# Editing a nanobody against a Cx9C domain protein from Smittium culicis

The starting design is a 125-residue nanobody (VHH) modelled against a largely helical face of its target, the IMS import disulfide relay-system CHCH-CHCH-like Cx9C domain-containing protein of Smittium culicis. All structures and binding effects here are computed, not measured.

Target sequence, possibly a single domain: MESILDEVSLNCANQIQDFYQCVETNQTDWKLKCSDLETALSKCSEKYSKKLLLARSKCQTFVNNYETCIKSNQSEPQVCINQLKDLYNCTNDALESDSKKQ

Starting design: QVQLVESGGGSVQAGGSLRLSCAASGNVDYIIIMGWFRQGPGKEREGVASIIARPGNTYYTDSVKGRFTISQDNAKNTIYLQMNSLKPEDTAMYFCAGLELTWPDGGTFKVKLYWGRGTQVTVSS

In silico complex, binder last:
Amino acid sequence: MESILDEVSLNCANQIQDFYQCVETNQTDWKLKCSDLETALSKCSEKYSKKLLLARSKCQTFVNNYETCIKSNQSEPQVCINQLKDLYNCTNDALESDSKKQ
Amino acid sequence: QVQLVESGGGSVQAGGSLRLSCAASGNVDYIIIMGWFRQGPGKEREGVASIIARPGNTYYTDSVKGRFTISQDNAKNTIYLQMNSLKPEDTAMYFCAGLELTWPDGGTFKVKLYWGRGTQVTVSS
């Protein structure tokens, strides 16, 4: 769950920034005024959330290892760097495989 | 739900410094970006600075670039705005603002907006 948010944040940062500025400036009518930005963010986040969920289903053991480590070491998350590296490697391999089939 | 509480506002002479804080409480796991907006006398609200919690991407409006620095302490769910070299035109009510995004079905996302009550910053000549 947290890593889904992280992947969207990493890959859709510009869309998040543009949407954020628009909706917080136009709080009462943002649905109308920010619709193009909402669509751009929705498409970017859908792309990464669906592909990430598929990749994570292949990498569930590494997801569990990382999340367990973080929960046990919230004050020192750097001790989980090896678990994070293993998770990113598995996820990247799964995403790369999907990209090649396109 | 999420509550945002600003602090650190006040009065200062031109050229001075202030540091604003915004503490987020409640169910903050899905807050993807937080930042500062300001509204000066007779002006429309404008974005000042924002930060995406991970990986930490920042944005600044041009008029504050080089003078203001946004930062975060994720263990405390708090963002800060260090305001240096303050000018009278920086006088405004400063609001902390946050955006929550969730993707329950992977297609359409759900949006929630959060505002603090604001903290006044006054810069005199």
């Amino acid at each position: 769950m947290e890593s889904i948010l992280d992947e969207v944040s990493l890959n859709c940062a510009n869309q998040i920034q543009d949407f954020y500025q628009c909706v917080e400036t136009n709080q009462t009518d943002w649905k109308l005024k920010c619709s193009d930005l909402e669509t751009a963010l929705s498409k970017c986040s859908e792309k990464y959330s669906k592909k990430l969920l598929l990749a994570r289903s292949k990498c569930q053991t590494f997801v569990n290892n990382y999340e367990t480590c973080i929960k046990s070491n919230q004050s020192e998350p750097q001790v989980c760097i090896n678990q994070l590296k293993d998770l990113y490697n598995c996820t990247n391999d799964a995403l790369e495989s999907d990209s090649k089939k396109q | 739900q999420v509550q945002l509480v600003e602090s650190g506002g006040g009065s200062v002479q031109a050229g001075g410094s202030l540091r604003l804080s915004c503490a987020a409480s409640g169910n903050v796991d899905y807050i993807i970006i937080m930042g500062w907006f300001r509204q000066g006398p007779g002006k429309e609200r404008e974005g000042v600075a924002s930060i995406i919690a991970r990986p930490g991407n920042t944005y600044y409006t041009d008029s504050v670039k080089g003078r203001f620095t946004i930062s975060q302490d994720n263990a405390k769910n708090t963002i800060y705005l260090q305001m240096n070299s303050l000018k009278p035109e920086d006088t405004a009510m400063y609001f902390c603002a946050g955006l929550e995004l969730t993707w329950p079905d992977g297609g359409t996302f759900k949006v929630k907006l959060y505002w603090g009550r604001g903290t006044q910053v006054t810069v005199s000549s």

Numbering is sequential along each chain rather than by an antibody scheme. Target residues are labelled as such; all others belong to the nanobody.

Target Y20 lies at the centre of the site, surrounded by I33, G35, F37, S50, A97 and L99. CDR1 and CDR2 follow the target's N-terminal helical stretch, while CDR3 reaches across to target W30, L41 and S45. Each round edits the parent sequence, meaning the best design so far, and is compared with it.

## Round 1: R54T

R54 in CDR2 rests against target D6 and forms a salt bridge with it. Threonine here is predicted to be harmful. The variant has no reliable pose, but a short, neutral side chain presumably cannot replace the charge pair.

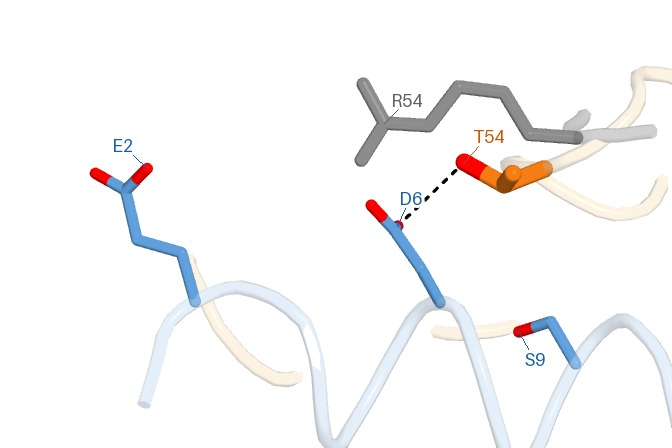
R54T near target E2, D6 and S9, with the old side chain gray, the new one orange and target residues blue. Throughout, dashed lines are the polar contacts of just the one model drawn; the text follows the consensus of the predictions, so the two can differ.

## Round 2: Y30R and G35N

In CDR1, Y30 touches target M1, and the backbone of G35 hydrogen-bonds to target Y20. The variant is predicted to bind far worse and cannot be placed with confidence. Asparagine may crowd target Y20, although either edit could be responsible.

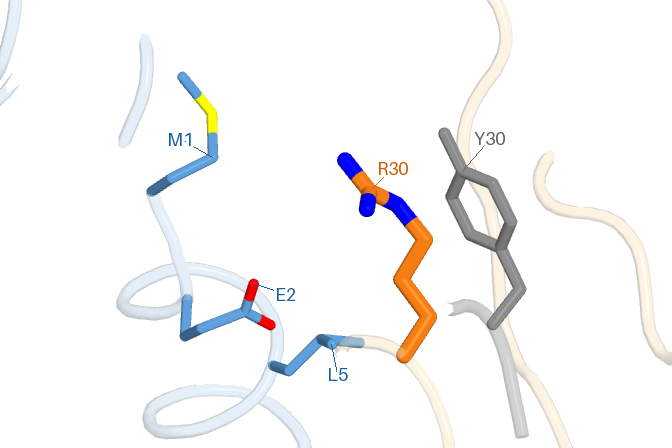
Y30R beside target M1, E2 and L5.

## Round 3: I31L and G35P

I31 only grazes target L5, while G35 supplies the backbone bond to target Y20. The pair underperforms in silico, leaving the pose uncertain. Proline lacks an amide hydrogen and restricts the backbone, which could disturb that bond, but its effect is not isolated.

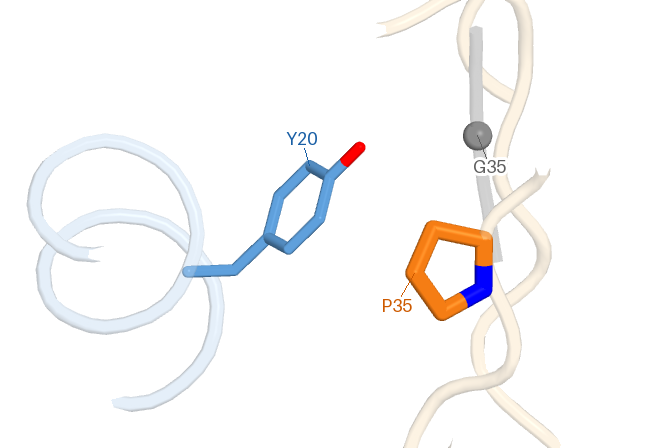
G35P next to target Y20.

## Round 4: R54M

Methionine replaces the arginine paired with target D6. The result is inferior by the score. No dependable pose emerges; since methionine is long but uncharged, reach alone seems insufficient here.

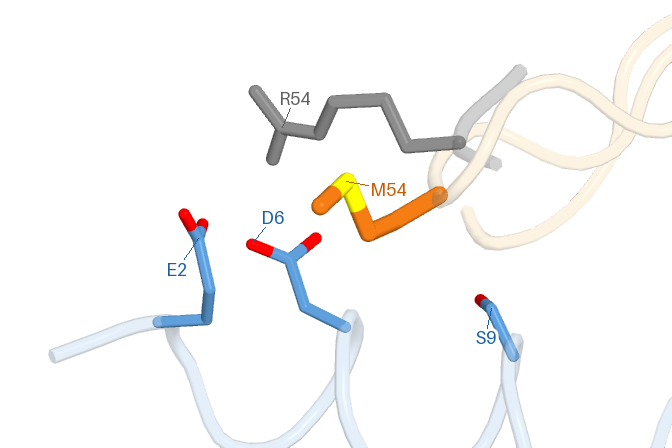
R54M with target E2, D6 and S9.

## Round 5: M34L and R54S

M34 in CDR1 has marginal contact with target Y20, and R54 holds the salt bridge. Together the edits are predicted to be harmful, and the binding mode is unresolved. M34L may contribute, but every replacement of R54 removes the positive charge facing target D6.

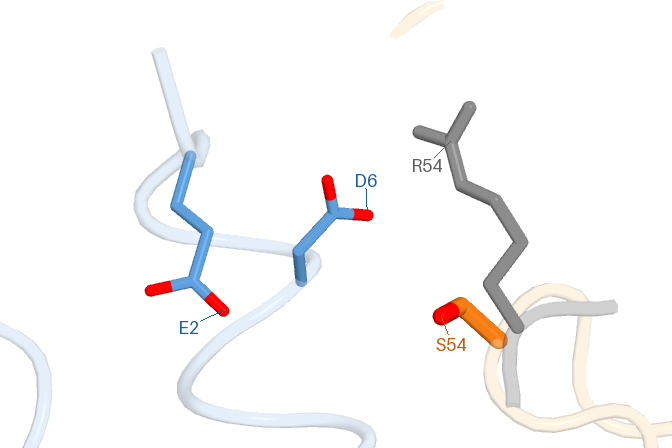
R54S near target E2 and D6.

## Round 6: I33T

I33 in CDR1 lies against target I16, Q17 and Y20. With threonine, the design is predicted to bind worse. Its pose is unsettled, though a smaller, more polar side chain probably covers this hydrophobic patch less well.

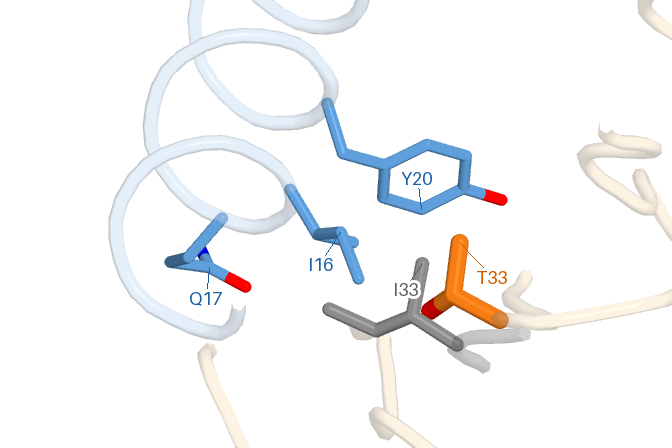
I33T facing target I16, Q17 and Y20.

## Round 7: Y30L and F109Y

Y30 meets target M1, and F109 in CDR3 sits on target E38, L41 and S42. This variant underperforms in silico. Without a trustworthy pose, the lost ring and the added hydroxyl cannot be weighed separately.

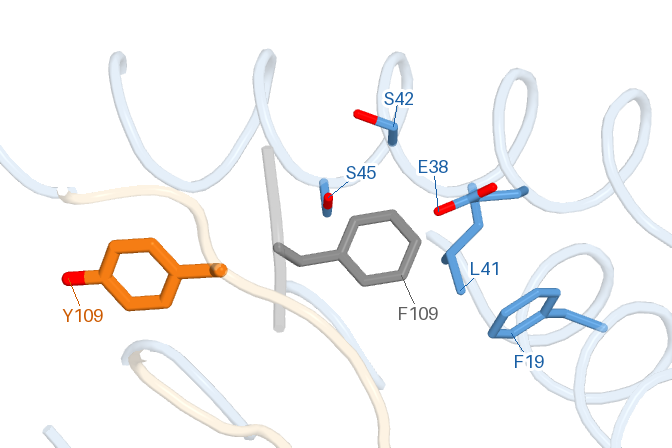
F109Y, laid onto the earlier design's pose, among target F19, E38, L41, S42 and S45.

## Round 8: Y114R

Y114 in CDR3 just brushes target E24. Arginine proves inferior by the score and yields no convincing pose. So slight an original contact does not explain the result.

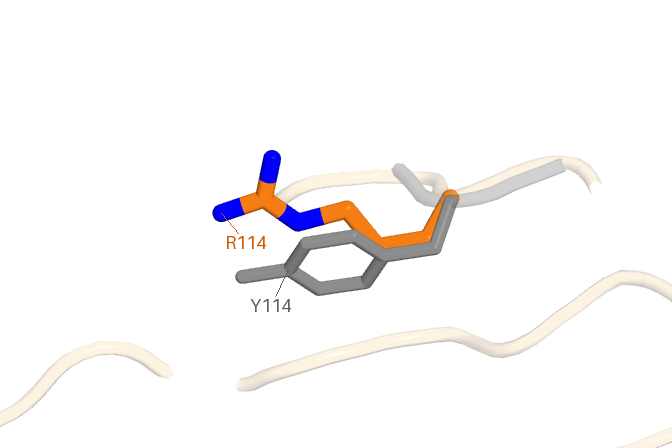
Y114R laid onto the earlier design's pose, with no target residue close enough to draw.

## Round 9: F109P and V111L

F109 covers target E38, L41 and S42, and nearby V111 contacts target F19 and W30. The combination is predicted to bind worse, with no firm placement. Changing both may unsettle CDR3 packing, but neither can be singled out.

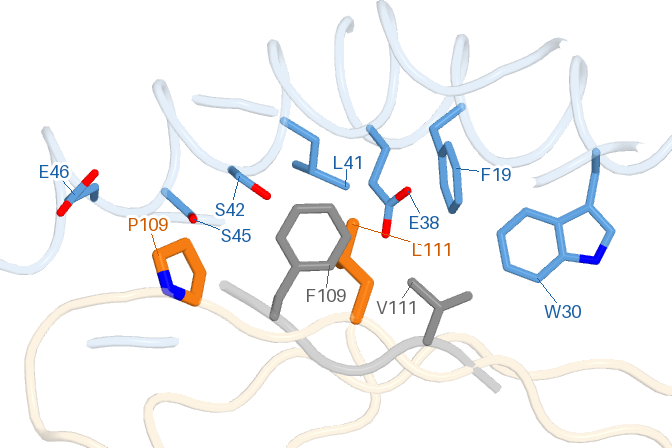
F109P and V111L with target F19, W30, E38, L41 and S42.

## Round 10: A97T and W103F

In CDR3, A97 touches target Y20 and E24 and bonds to the former through its backbone. W103 lies on target L5, V8 and S45, hydrogen-bonding to the serine. The variant outperforms in silico and becomes the parent sequence.

T97 hydrogen-bonds to target Y20 and still touches target E24. F103 gives up the serine bond but adds target I4 to its contacts, while R54 loses its packing against target D6. The smaller, nonpolar ring may suit this aliphatic patch, though this round cannot divide the credit.

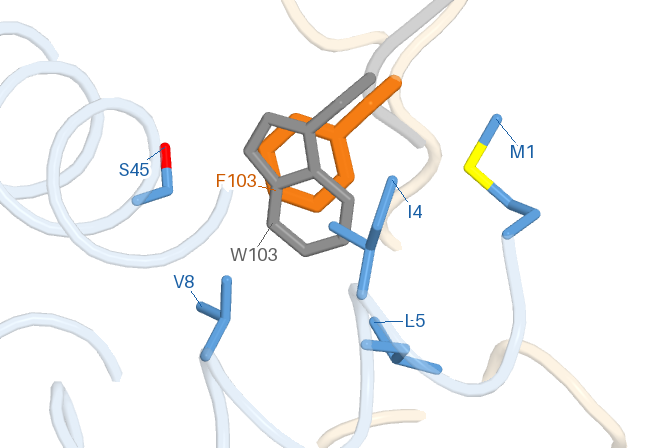
W103F against target I4, L5, V8 and S45.

## Round 11: L99D and V111Y

L99 in CDR3 rests on target F19 and Y20, and V111 on target F19 and W30. These edits are predicted to be very harmful. No credible pose results. A carboxylate among aromatic rings is probably costly, and the bulky tyrosine may add to the penalty.

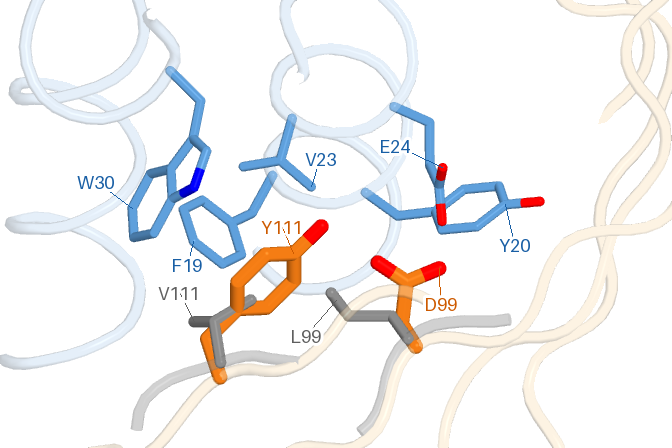
L99D and V111Y, laid onto the earlier design's pose, near target F19, Y20, V23, E24 and W30.

## Round 12: N57K and L113P

N57 in CDR2 skims target A13, and L113 in CDR3 contacts target V23 and Q27. The pair is superior by the score, so both edits are carried forward.

K57 now lies against target A13, whose backbone gains a hydrogen bond from Y59. P113 keeps only target V23. An unfavorable approach between D29 and target E2 also disappears. Closer CDR2 contact or a stiffer CDR3 could account for the gain.

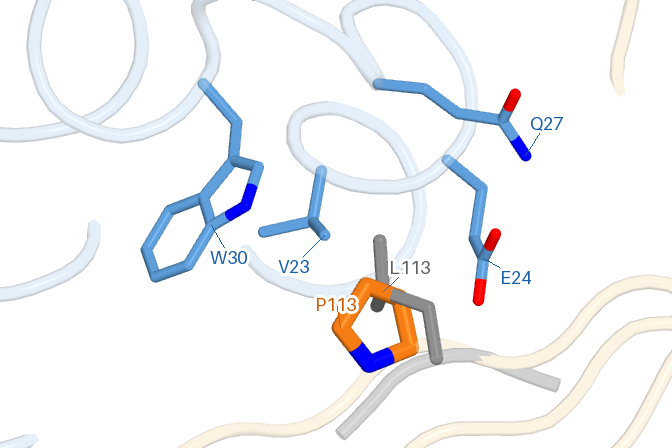
L113P beside target V23, E24, Q27 and W30.

## Round 13: F103R and Y114F

F103 contacts target I4, L5, V8 and S45, whereas Y114 hardly reaches target E24. The variant is predicted to bind worse. R103 retains only a glancing contact with target I4, F114 stays peripheral, and Y59 loses its bonds to target A13 and N14. Lost hydrophobic packing at position 103 is the likelier cause.

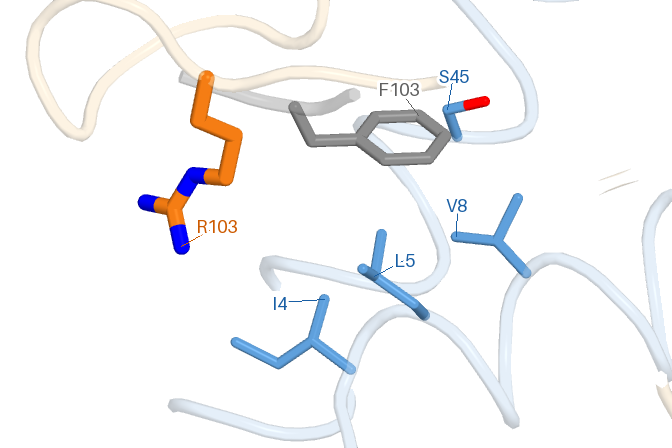
F103R with target I4, L5, V8 and S45.

## Round 14: T97A

T97, which bonds to target Y20 and touches both it and target E24, reverts to alanine. The edit is predicted to be harmless but brings no gain, so T97 stays. A97 keeps both contacts and bonds through its backbone. This suggests that W103F supplied most of the benefit in round 10.

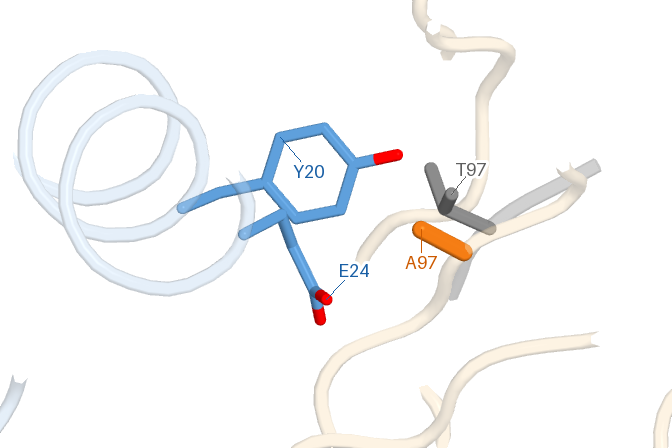
T97A near target Y20 and E24.

## Round 15: L99D and V111M

L99 now spans target F19, Y20 and V23, while V111 meets target F19 and W30. The edited design underperforms in silico. D99 keeps only target Y20 and brings its negative charge near target E24; M111 trades target W30 for I16. Repulsion and lost packing at position 99 would fit both L99D variants, although neither isolates that edit.

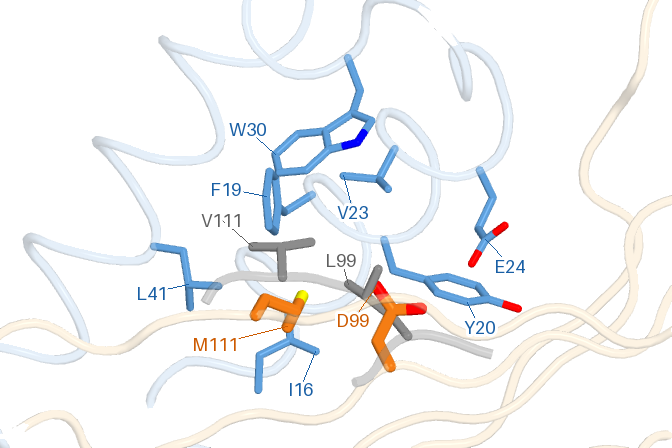
L99D and V111M among target I16, F19, Y20, V23, E24 and W30.

## Round 16: P55T

P55 in CDR2 touches target L10. Threonine is predicted to be helpful, and the variant becomes the parent sequence. T55 contacts both target S9 and L10, and R54 gains a hydrogen bond to the backbone of target E2, although I32 loses some packing. Removing proline may let the loop settle more closely along the helix.

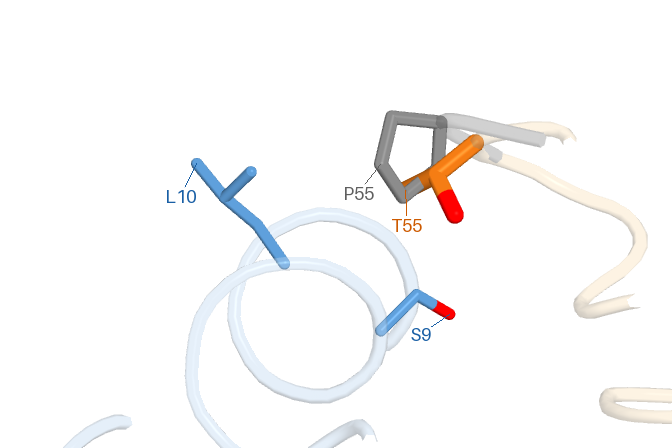
P55T against target S9 and L10.

## Round 17: G107V and V111F

G107 in CDR3 lies at the fringe of target E46, and V111 sits on target F19 and W30. The variant is about level by the score and is not adopted. V107 makes no lasting contact. F111 leaves target W30 and takes over target E38 and L41 from F109, so packing seems redistributed rather than increased.

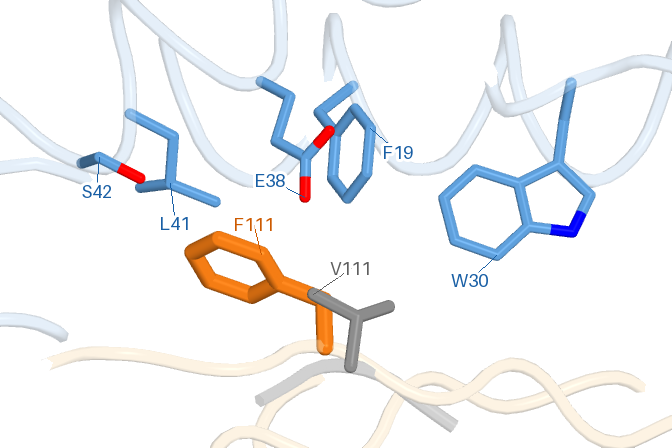
V111F with target F19, W30, E38, L41 and S42.

## Round 18: T97A and F109P

T97 engages target Y20 and E24, and F109 covers target E38, L41 and S42. Predicted binding is essentially unchanged, and the parent sequence stands. A97 again bonds through its backbone, P109 contacts target S42 and S45, and F37 and R45 pick up target T25. The ring at 109 appears dispensable here, so round 9 may reflect V111L or the earlier background.

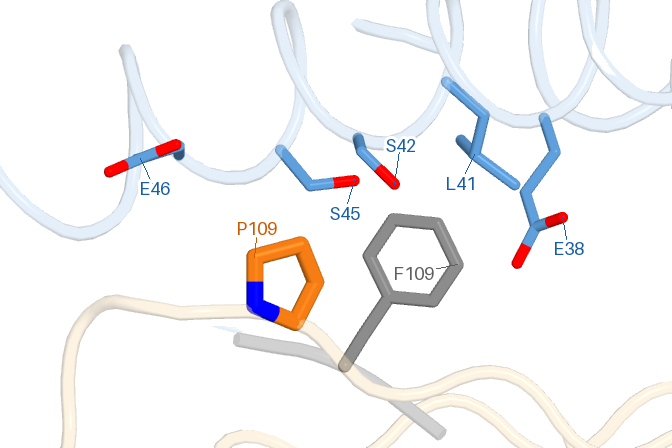
F109P near target E38, L41, S42, S45 and E46.

## Round 19: Y59T and P113N

Y59 in CDR2 hydrogen-bonds to target N14 and the target A13 backbone and leans on target Q17; P113 touches target V23. The pair performs about equally in silico and is not kept. T59 retains only the target Q17 contact, while N113 keeps target V23 and adds a bond to target E24. These changes may offset one another.

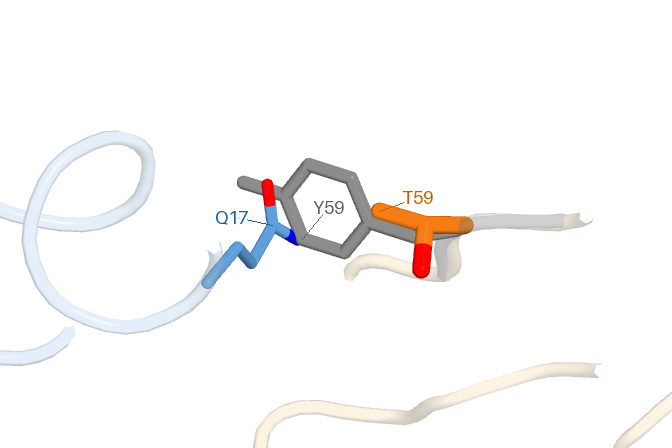
Y59T beside target Q17, with the old binder laid onto the new pose.

## The final design

The best design comes from round 16 and carries P55T, N57K, A97T, W103F and L113P. It is predicted to bind far better than the start, with moderate confidence in the modelled interface.

Final sequence: QVQLVESGGGSVQAGGSLRLSCAASGNVDYIIIMGWFRQGPGKEREGVASIIARTGKTYYTDSVKGRFTISQDNAKNTIYLQMNSLKPEDTAMYFCTGLELTFPDGGTFKVKPYWGRGTQVTVSS

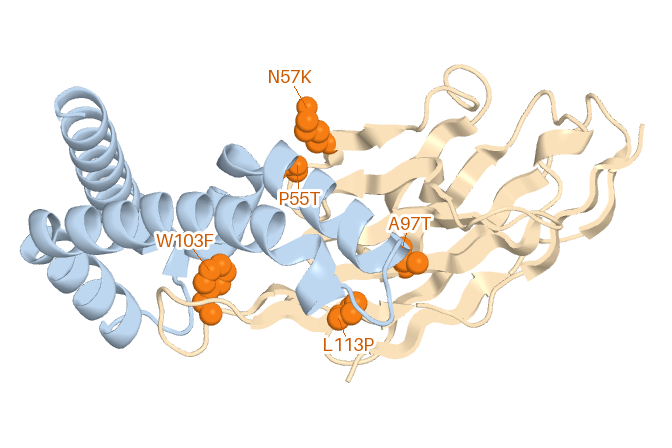
The final complex, with the target pale blue, the nanobody pale orange and side chains that differ from the start as orange spheres.

## What this target wants from a binder

The predictions favor hydrophobic cover over target I16, F19, Y20 and V23, supplied by I33, L99 and V111, with G35 and a small residue at 97 bonding to target Y20. Toward the target's N-terminus, they favor arginine at 54 opposite target D6, threonine over proline at 55 and, probably, phenylalanine at 103 against target I4 and L5. K57 and P113 are supported only as a pair, and positions 59, 109, 111 and 113 tolerate change in some combinations.

The edits to avoid, by these predictions, are neutral replacements for R54, threonine at 33 and arginine at 114. Replacing G35, placing aspartate at 99 near target E24 and putting arginine at 103 also appear unfavorable, although each is seen only alongside another edit.